Today's target is a YlxR family protein from Leptolyngbyales, possibly one domain of it. Our binder is a minibinder of 82 residues.

Target sequence: MKPNLRCCVSCRKIADKEDFWRIVRVYSTRTVQLDHGMGRSAYLCPTAACLQAAQKKNRLARALRVTVPETLYQVLWQRLAEDSASPRTPDPDATFPSSQASPPVQGLG

Starting binder sequence: QLSKKYLEKFKSYDEKMAFPLPYGLTVEMGRKNNGFLLIIVDKNGNIYFVAESKGFYDFESFFEKVMDKYEDKIPAIIASLQ

The two are predicted to dock like this:
Amino acid sequence: MKPNLRCCVSCRKIADKEDFWRIVRVYSTRTVQLDHGMGRSAYLCPTAACLQAAQKKNRLARALRVTVPETLYQVLWQRLAEDSASPRTPDPDATFPSSQASPPVQGLG
Amino acid sequence: QLSKKYLEKFKSYDEKMAFPLPYGLTVEMGRKNNGFLLIIVDKNGNIYFVAESKGFYDFESFFEKVMDKYEDKIPAIIASLQ
Repeated sequence: MKPNLRCCVSCRKIADKEDFWRIVRVYSTRTVQLDHGMGRSAYLCPTAACLQAAQKKNRLARALRVTVPETLYQVLWQRLAEDSASPRTPDPDATFPSSQASPPVQGLG
Repeated sequence: QLSKKYLEKFKSYDEKMAFPLPYGLTVEMGRKNNGFLLIIVDKNGNIYFVAESKGFYDFESFFEKVMDKYEDKIPAIIASLQ
């Protein structure tokens, strides 16, 4: 059963769709939103490397055939920061990898 | 004709959803087991587009596949109504 498999627009990893963020251009409104909606979709690994690559190479806009607003990228960067455990909140797993909550995107231009 | 066949087929589907399009059209989708049917229909029941597939788990996954394969054709169909 392979209907659940998707491919990351940045690294091309193939995995279950639940392993990715889903970005959708809603067909009836042509607006872009995260997670849910009826429309053309793009899938992205929830990692800084894949998000940065998608943003730098405009991969979401090309896959969705629409301009992706900067605020959508800001939301995705915020998701990564929250997942990486903030120093302000004790993280019960404390197993996060190296560069926690670092939004490196603008410095790499 | 094609419209009558698919309208009757669509009535047999168990779960359904719909959303509006311009020019009085509606996207209507139905599922029955793991089978999916999409029609674009006007208020008189005329069908302008049909897609069928199986092996999907929800309407979102089915519709995204329809967009991946057919999105370029749908605007042309709608434009022909003007």

Everything we look at, shapes and outcomes alike, comes from computation; nothing here has been measured in a lab.

Let's get oriented on the site. The target offers a strongly basic surface: R6, R22, R25, R30, R40 and R65, with K17 on a helix. Among those charges sit two greasier spots, Y27 and M38, next to the glycines G37 and G39.

The binder answers mainly with helix 2. Its acids E60, E64, E71 and D72 pair with target arginines, while F63 and M67 lie against Y27 and G39. On strand 1, M17 touches M38 and L21 touches Y27. This design is our first baseline, and each round makes one or two replacements in the current baseline.

## Round 1: F19→H + M67→R

For the F19→H + M67→R variant, on strand 1 and helix 2, the interface with the target is predicted to bind far worse. In the baseline, F19 only grazes the target's Y27. M67 does more: its side chain rests on Y27, G39 and R40, and its backbone hydrogen-bonds to R40. The variant's pose is too uncertain to read new contacts. One plausible problem is that R67 brings positive charge towards the target's R40, but the pair can't be separated here. The baseline stays.

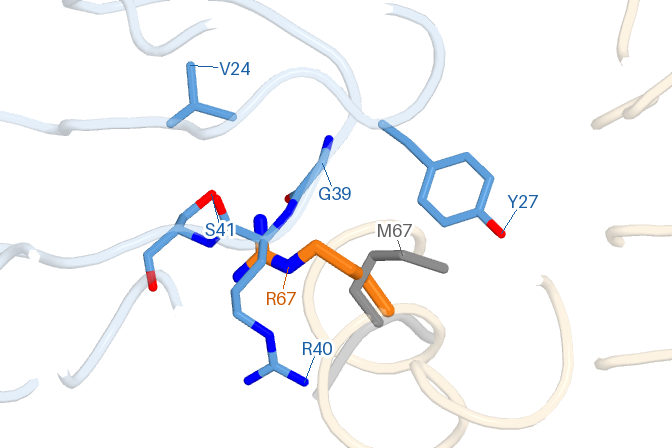
Close-up of M67→R laid onto the earlier design's pose, with the old side chain in gray, the new one in orange and target residues V24, Y27, G39, R40 and S41 in blue. Throughout, dashed lines are the polar contacts of just the one model drawn; some don't hold up in repeat predictions, and the text doesn't count them.

## Round 2: F63→M + E71→H

Under F63→M + E71→H, both on helix 2, binding to the target is predicted to be far worse. Before the change, F63 covers the target's Y27, M38 and G39, and E71 forms salt bridges with R25 and R40. Afterwards the model settles on no reliable pose. Histidine lacks glutamate's negative charge, which probably costs something beside two arginines, though methionine's share remains unknown. We keep the baseline.

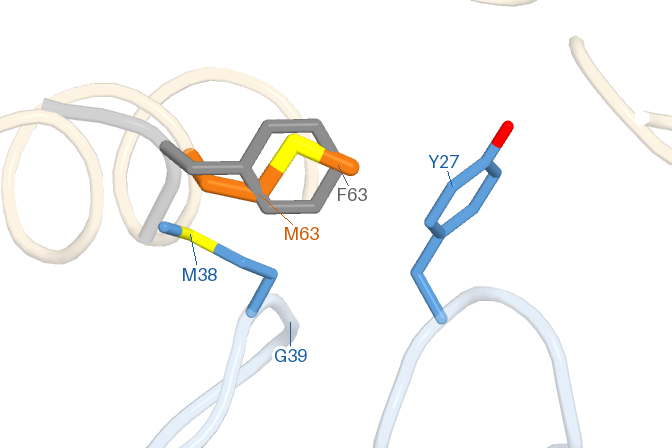
Close-up of F63→M, with target residues Y27, M38 and G39.

## Round 3: E60→S

The thing to know about E60→S, near the start of helix 2, is that it is predicted to weaken the interaction with the target. E60 pairs with the target's R22, hydrogen-bonds through its side chain to the backbone of G37, and lies against H36, G37 and M38. S60 keeps only the M38 contact, and M67 loses its side-chain contact with R40. Serine is short and uncharged, so it likely can't replace the salt bridge. The baseline is unchanged.

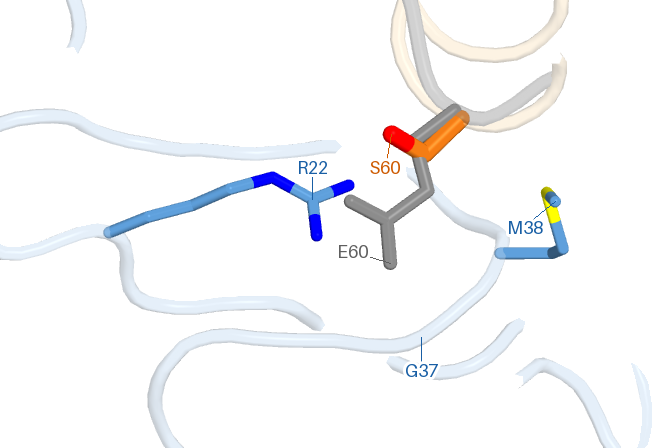
Close-up of E60→S, with the old binder laid onto the new pose and target residues R22, G37 and M38.

## Round 4: E71→R

For the E71→R variant, further along helix 2, the interface with the target is predicted to bind far worse. This one is a clean test of a single position. E71's salt bridges with R25 and R40 vanish, and R71 finds no lasting partner. Nearby, S61 loses its hydrogen bond to K17, E64 its salt bridge with R6, and M67 its contact with G39. M29 gains a contact with M38, which evidently doesn't compensate. The likely reason is charge: a positive side chain now faces a positive surface. The baseline stays put.

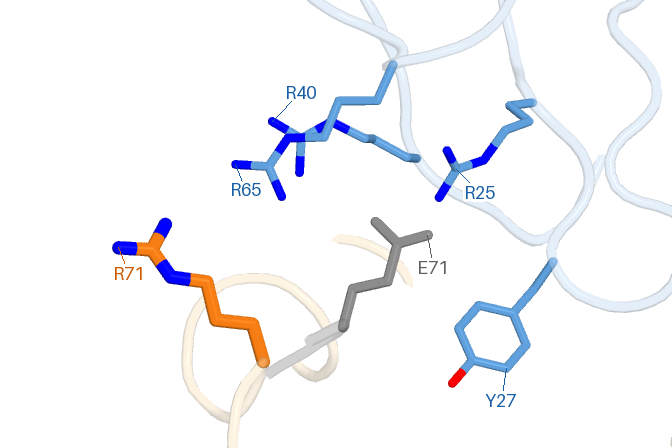
Close-up of E71→R, with target residues R25, Y27, R40 and R65.

## Round 5: I47→V

Under I47→V, in a binder loop, binding to the target is predicted to be better. Now look for the reason at the interface, and you won't find one. Neither isoleucine nor valine keeps any steady contact with the target. The two are both greasy and differ little in size, so any benefit may be indirect, within the binder itself, but the contacts can't tell us. V47 is carried forward into the new baseline.

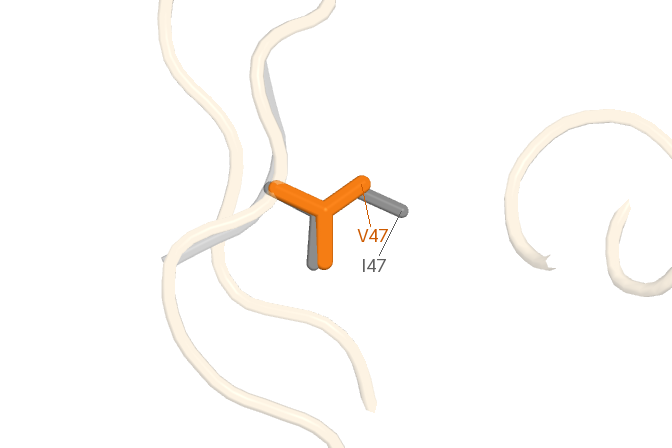
Close-up of I47→V, with the old binder laid onto the new pose and no target residue near enough to be drawn.

## Round 6: F63→A + E64→D

The thing to know about F63→A + E64→D, neighbours on helix 2, is that it is predicted to weaken the interaction with the target greatly. A63 retains just a faint touch on M38, where F63 had covered Y27, M38 and G39. D64 keeps the salt bridges with R6 and R22 and the hydrogen bond to Y43, but loses the one to S41 and the packing against both residues. M67 also lets go of G39 and R40. Both new side chains are smaller, which fits the lost contact, but we can't divide the blame. The baseline holds.

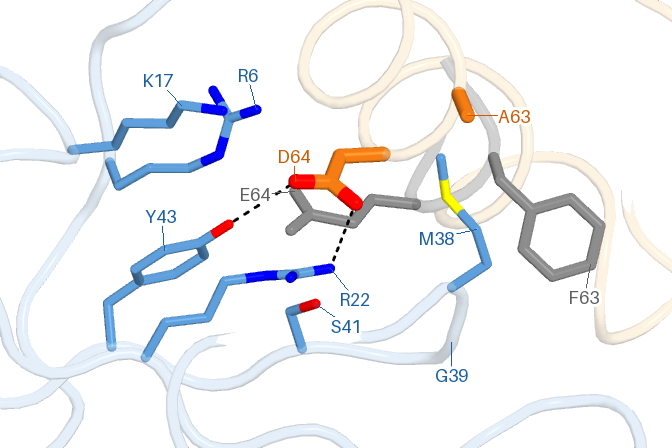
Close-up of F63→A and E64→D, with target residues R6, K17, R22, M38, G39, S41 and Y43.

## Round 7: F63→Y + M67→W

For the F63→Y + M67→W variant, again on helix 2, the interface with the target is predicted to bind far worse. These two baseline residues share the target's Y27 and G39, with F63 also reaching M38 and M67 reaching R40. Both replacements are aromatic, yet the model finds no dependable pose. Perhaps the added bulk doesn't fit in this shared patch, but that is a guess, and neither change is tested alone. The baseline remains.

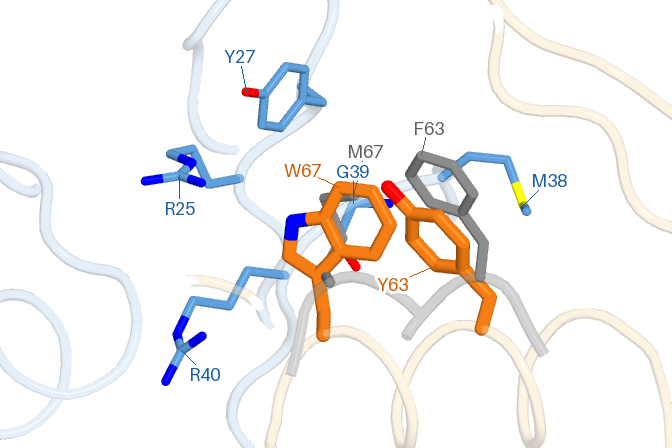
Close-up of F63→Y and M67→W, with target residues R25, Y27, M38, G39 and R40.

## Round 8: F59→M + E60→K

Under F59→M + E60→K, at the start of helix 2, binding to the target is predicted to be far worse. In the current baseline F59 makes only marginal contact with M38, while E60 still has its R22 salt bridge, its bond to the G37 backbone and its contacts with H36, G37 and M38. No trustworthy pose emerges for the variant. Lysine reverses the charge opposite R22, a likely source of trouble, although F59→M changes at the same time. We keep the baseline.

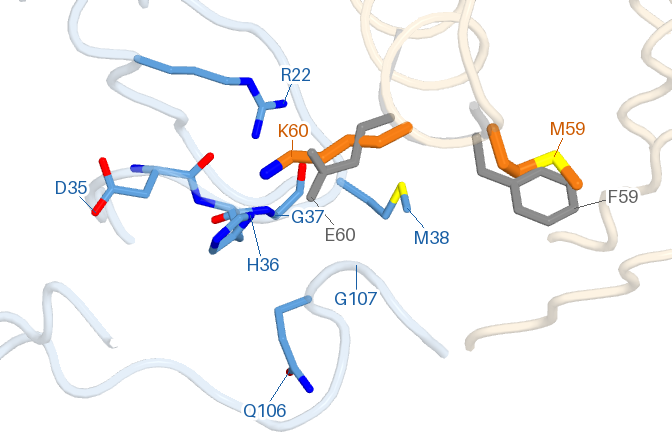
Close-up of F59→M and E60→K laid onto the earlier design's pose, with target residues R22, D35, H36, G37, M38, Q106 and G107.

## Round 9: D72→G

The thing to know about D72→G, on helix 2, is that it is predicted to weaken the interaction with the target greatly. D72 has one job at the interface, a salt bridge with the target's R65. Glycine has no side chain to do it, and G72 makes no steady contact. I74 picks up Y27, but that gain isn't enough. Losing a negative charge beside an arginine is the simplest explanation. The baseline goes on unchanged.

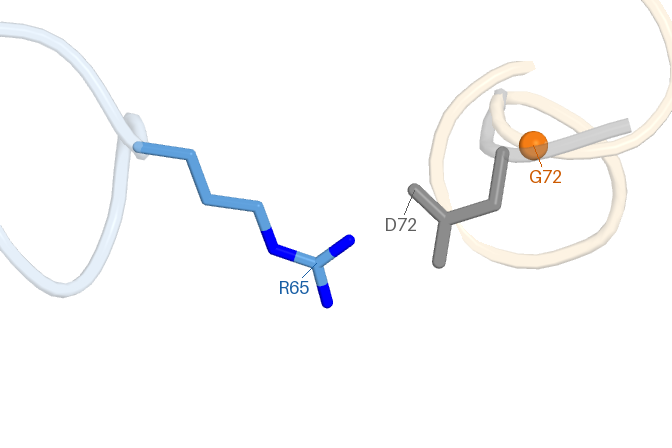
Close-up of D72→G, with target residue R65.

## Round 10: E60→D

For the E60→D variant, the interface with the target is predicted to bind far worse. The charge is the same, and the salt bridge with R22 survives, as does contact with M38. What disappears is the hydrogen bond to the G37 backbone, along with the contacts to H36 and G37. Aspartate is one carbon shorter, so reach probably matters here as well as charge. The baseline is kept.

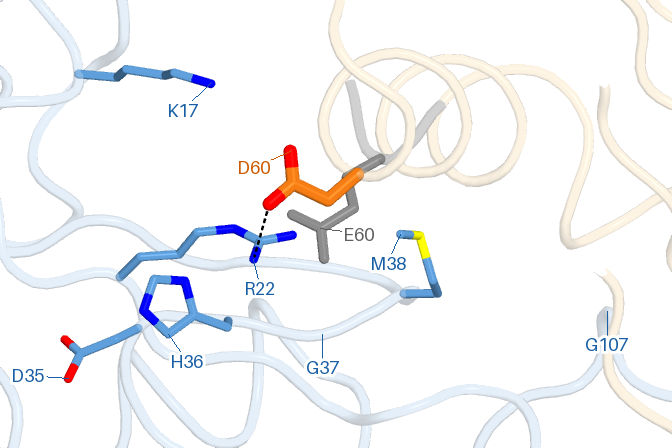
Close-up of E60→D, with target residues K17, R22, D35, H36, G37, M38 and G107.

## Round 11: L21→W + E71→R

Under L21→W + E71→R, on strand 1 and helix 2, binding to the target is predicted to be far worse. L21 rests on Y27 in the baseline, and E71 pairs with R25 and R40. The variant gives no pose firm enough to interpret. We have already met E71→R alone, with a similarly poor prediction, and the charge clash is again a reasonable suspect. What tryptophan does at position 21 stays open. No change to the baseline.

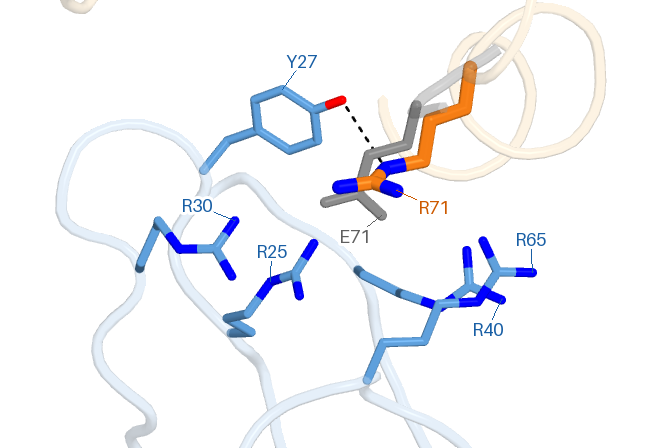
Close-up of E71→R, with target residues R25, Y27, R30, R40 and R65.

## Round 12: S53→G

The thing to know about S53→G, on strand 4, is that it is predicted to strengthen the interaction with the target. Here too the interface is silent: neither serine nor glycine has a steady target contact at this position. Glycine can make the chain more flexible, but whether that matters here isn't something the contacts show. G53 joins V47 in the new baseline.

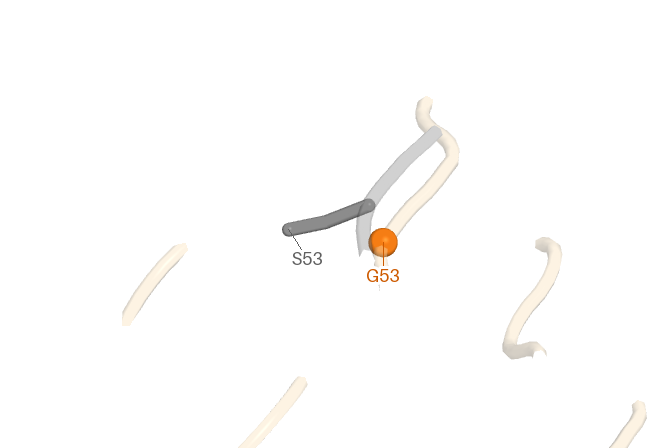
Close-up of S53→G, with no target residue near enough to be drawn.

## Round 13: S61→D + P75→D

For the S61→D + P75→D variant, towards opposite ends of helix 2, the interface with the target is predicted to bind better. S61 starts with hydrogen bonds to R6 and K17. D61 has salt bridges with both, plus a hydrogen bond to N4. P75 starts with no steady contact, while D75 forms a salt bridge with R30 and both touches and hydrogen-bonds to Y27. Elsewhere, Y57 gains a hydrogen bond to the backbone of K2, and I74 reaches Y27. Two new negative charges on a basic surface make chemical sense, but the two are never tested apart. Both are carried forward.

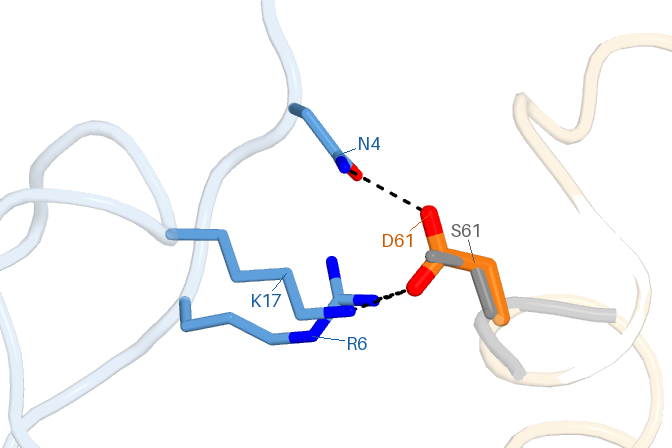
Close-up of S61→D, with target residues N4, R6 and K17.

## Round 14: F19→I

Under F19→I, on strand 1, binding to the target is predicted to be about the same. In this baseline F19 touches S28 and M38, and I19 keeps only M38. Both side chains are greasy, so the M38 contact probably carries over easily, and losing S28 seems to cost little. The baseline keeps F19.

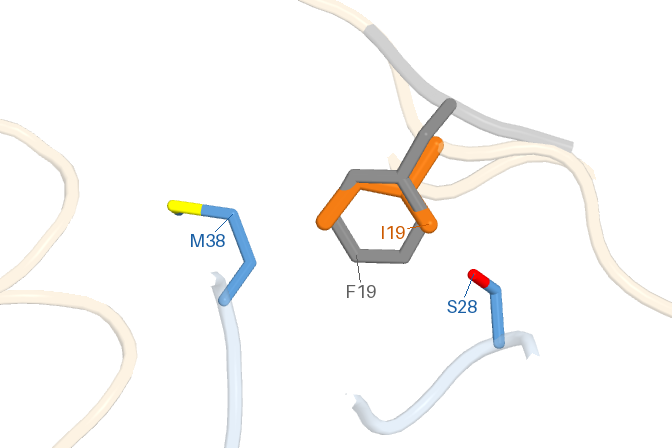
Close-up of F19→I, with target residues S28 and M38.

## Round 15: M67→L

The thing to know about M67→L, on helix 2, is that it is predicted to leave the interaction with the target essentially alone. L67 still lies against Y27, G39 and R40, and the backbone hydrogen bond to R40 is intact. Leucine and methionine are similar in size and both nonpolar, which likely explains the tie. M67 stays in the baseline.

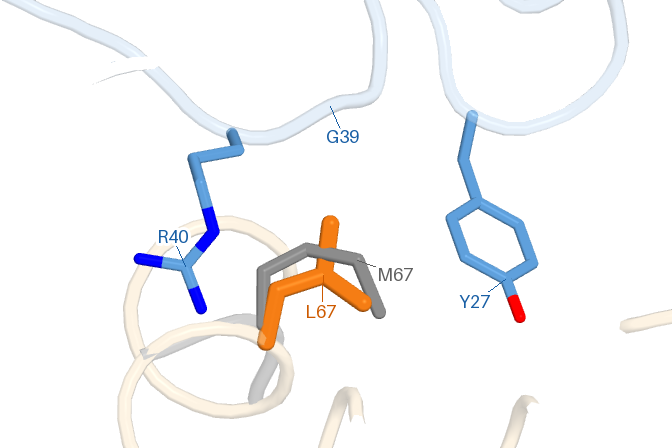
Close-up of M67→L, with the old binder laid onto the new pose and target residues Y27, G39 and R40.

## Round 16: M29→F

For the M29→F variant, on strand 2, the interface with the target is predicted to bind about equally well. M29 contacts the target's M38, and so does F29. One greasy side chain stands in for another, so the spot apparently tolerates an aromatic ring. The baseline keeps M29.

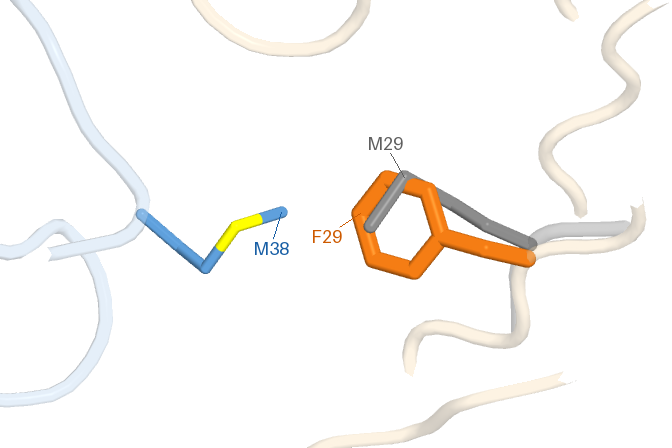
Close-up of M29→F, with target residue M38.

## Round 17: D68→E

Under D68→E, on helix 2, binding to the target is predicted to be about the same. Aspartate makes only slight contact with R40, and so does glutamate. The charge is unchanged, and the extra length seems to buy nothing. The baseline keeps D68.

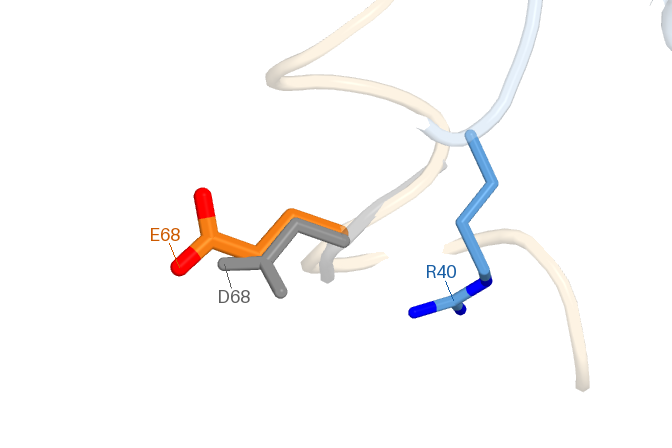
Close-up of D68→E, with target residue R40.

## Round 18: F63→K

The thing to know about F63→K is that it is predicted to weaken the interaction with the target greatly. This time position 63 changes alone. K63 holds on to M38 but loses Y27 and G39. Around it, E60 loses its salt bridge with R22 and its contact with H36, and F19 loses S28. There are gains too: Y57 reaches P3, and E64 pairs with K17 and touches R22. A likely reason is that lysine swaps a greasy ring for positive charge on an already positive surface. The baseline stays.

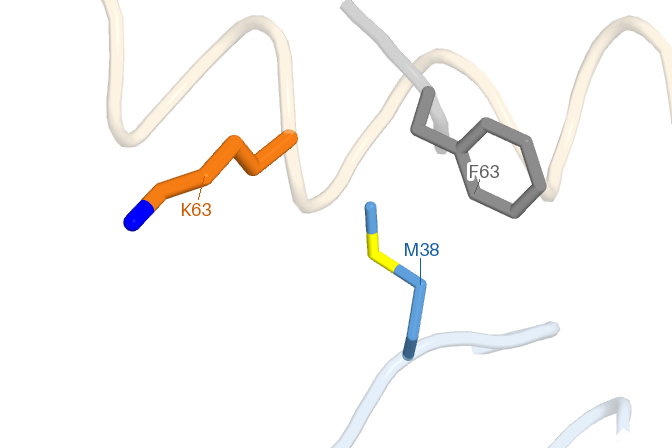
Close-up of F63→K, with the old binder laid onto the new pose and target residue M38.

## Round 19: I74→V

For the I74→V variant, near the end of helix 2, the interface with the target is predicted to bind about equally well. Both side chains rest on Y27. Valine is slightly smaller but just as nonpolar, which probably suffices. The baseline keeps I74.

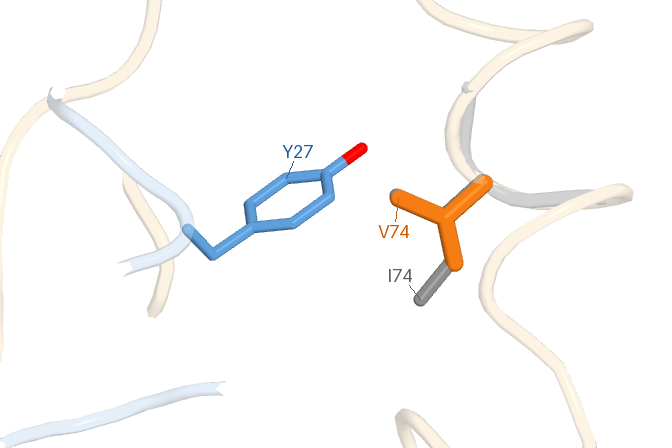
Close-up of I74→V, with the old binder laid onto the new pose and target residue Y27.

## Where we end up

The best design overall is the baseline from round 13, carrying I47→V, S53→G, S61→D and P75→D. It is predicted to bind far better than the starting design.

Final binder sequence: QLSKKYLEKFKSYDEKMAFPLPYGLTVEMGRKNNGFLLIIVDKNGNVYFVAEGKGFYDFEDFFEKVMDKYEDKIDAIIASLQ

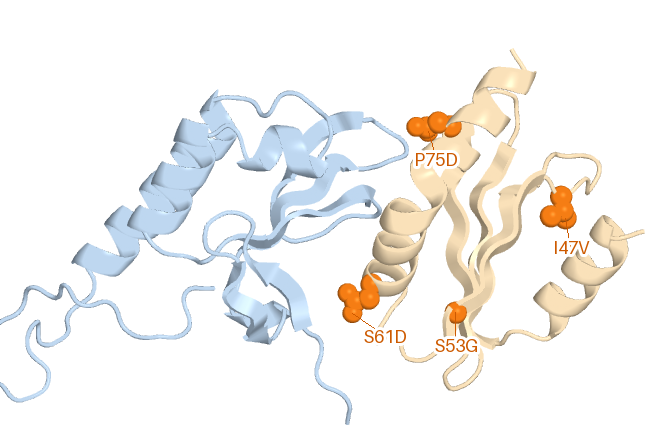
The whole final complex, with the target in pale blue, the binder in pale orange and the side chains that differ from the start as orange spheres.

## What this target wants from a binder

The predictions favor an acidic helix laid across the target's arginines. Position 60 wants glutamate: serine and aspartate each do worse alone. Position 71 wants a negative charge, since arginine fails there by itself, and position 72 wants its aspartate rather than glycine. At 64, glutamate makes a rich set of contacts, but its one replacement came with another change, so its importance is less certain. Aspartates at 61 and 75 look favorable as a pair.

Between the charges, the predictions favor greasy contacts with Y27 and M38. Phenylalanine at 63 is the safest choice: lysine fails alone, while methionine, alanine and tyrosine appear only in losing pairs. Position 67 accepts methionine or leucine. Positions 19, 29 and 74 also tolerate a nonpolar swap, and 68 takes either acid.

What to avoid, above all, is positive charge on the helix face that meets those arginines. And keep some humility: the changes at 47 and 53 are predicted to help without touching the target, and the contacts don't tell us why.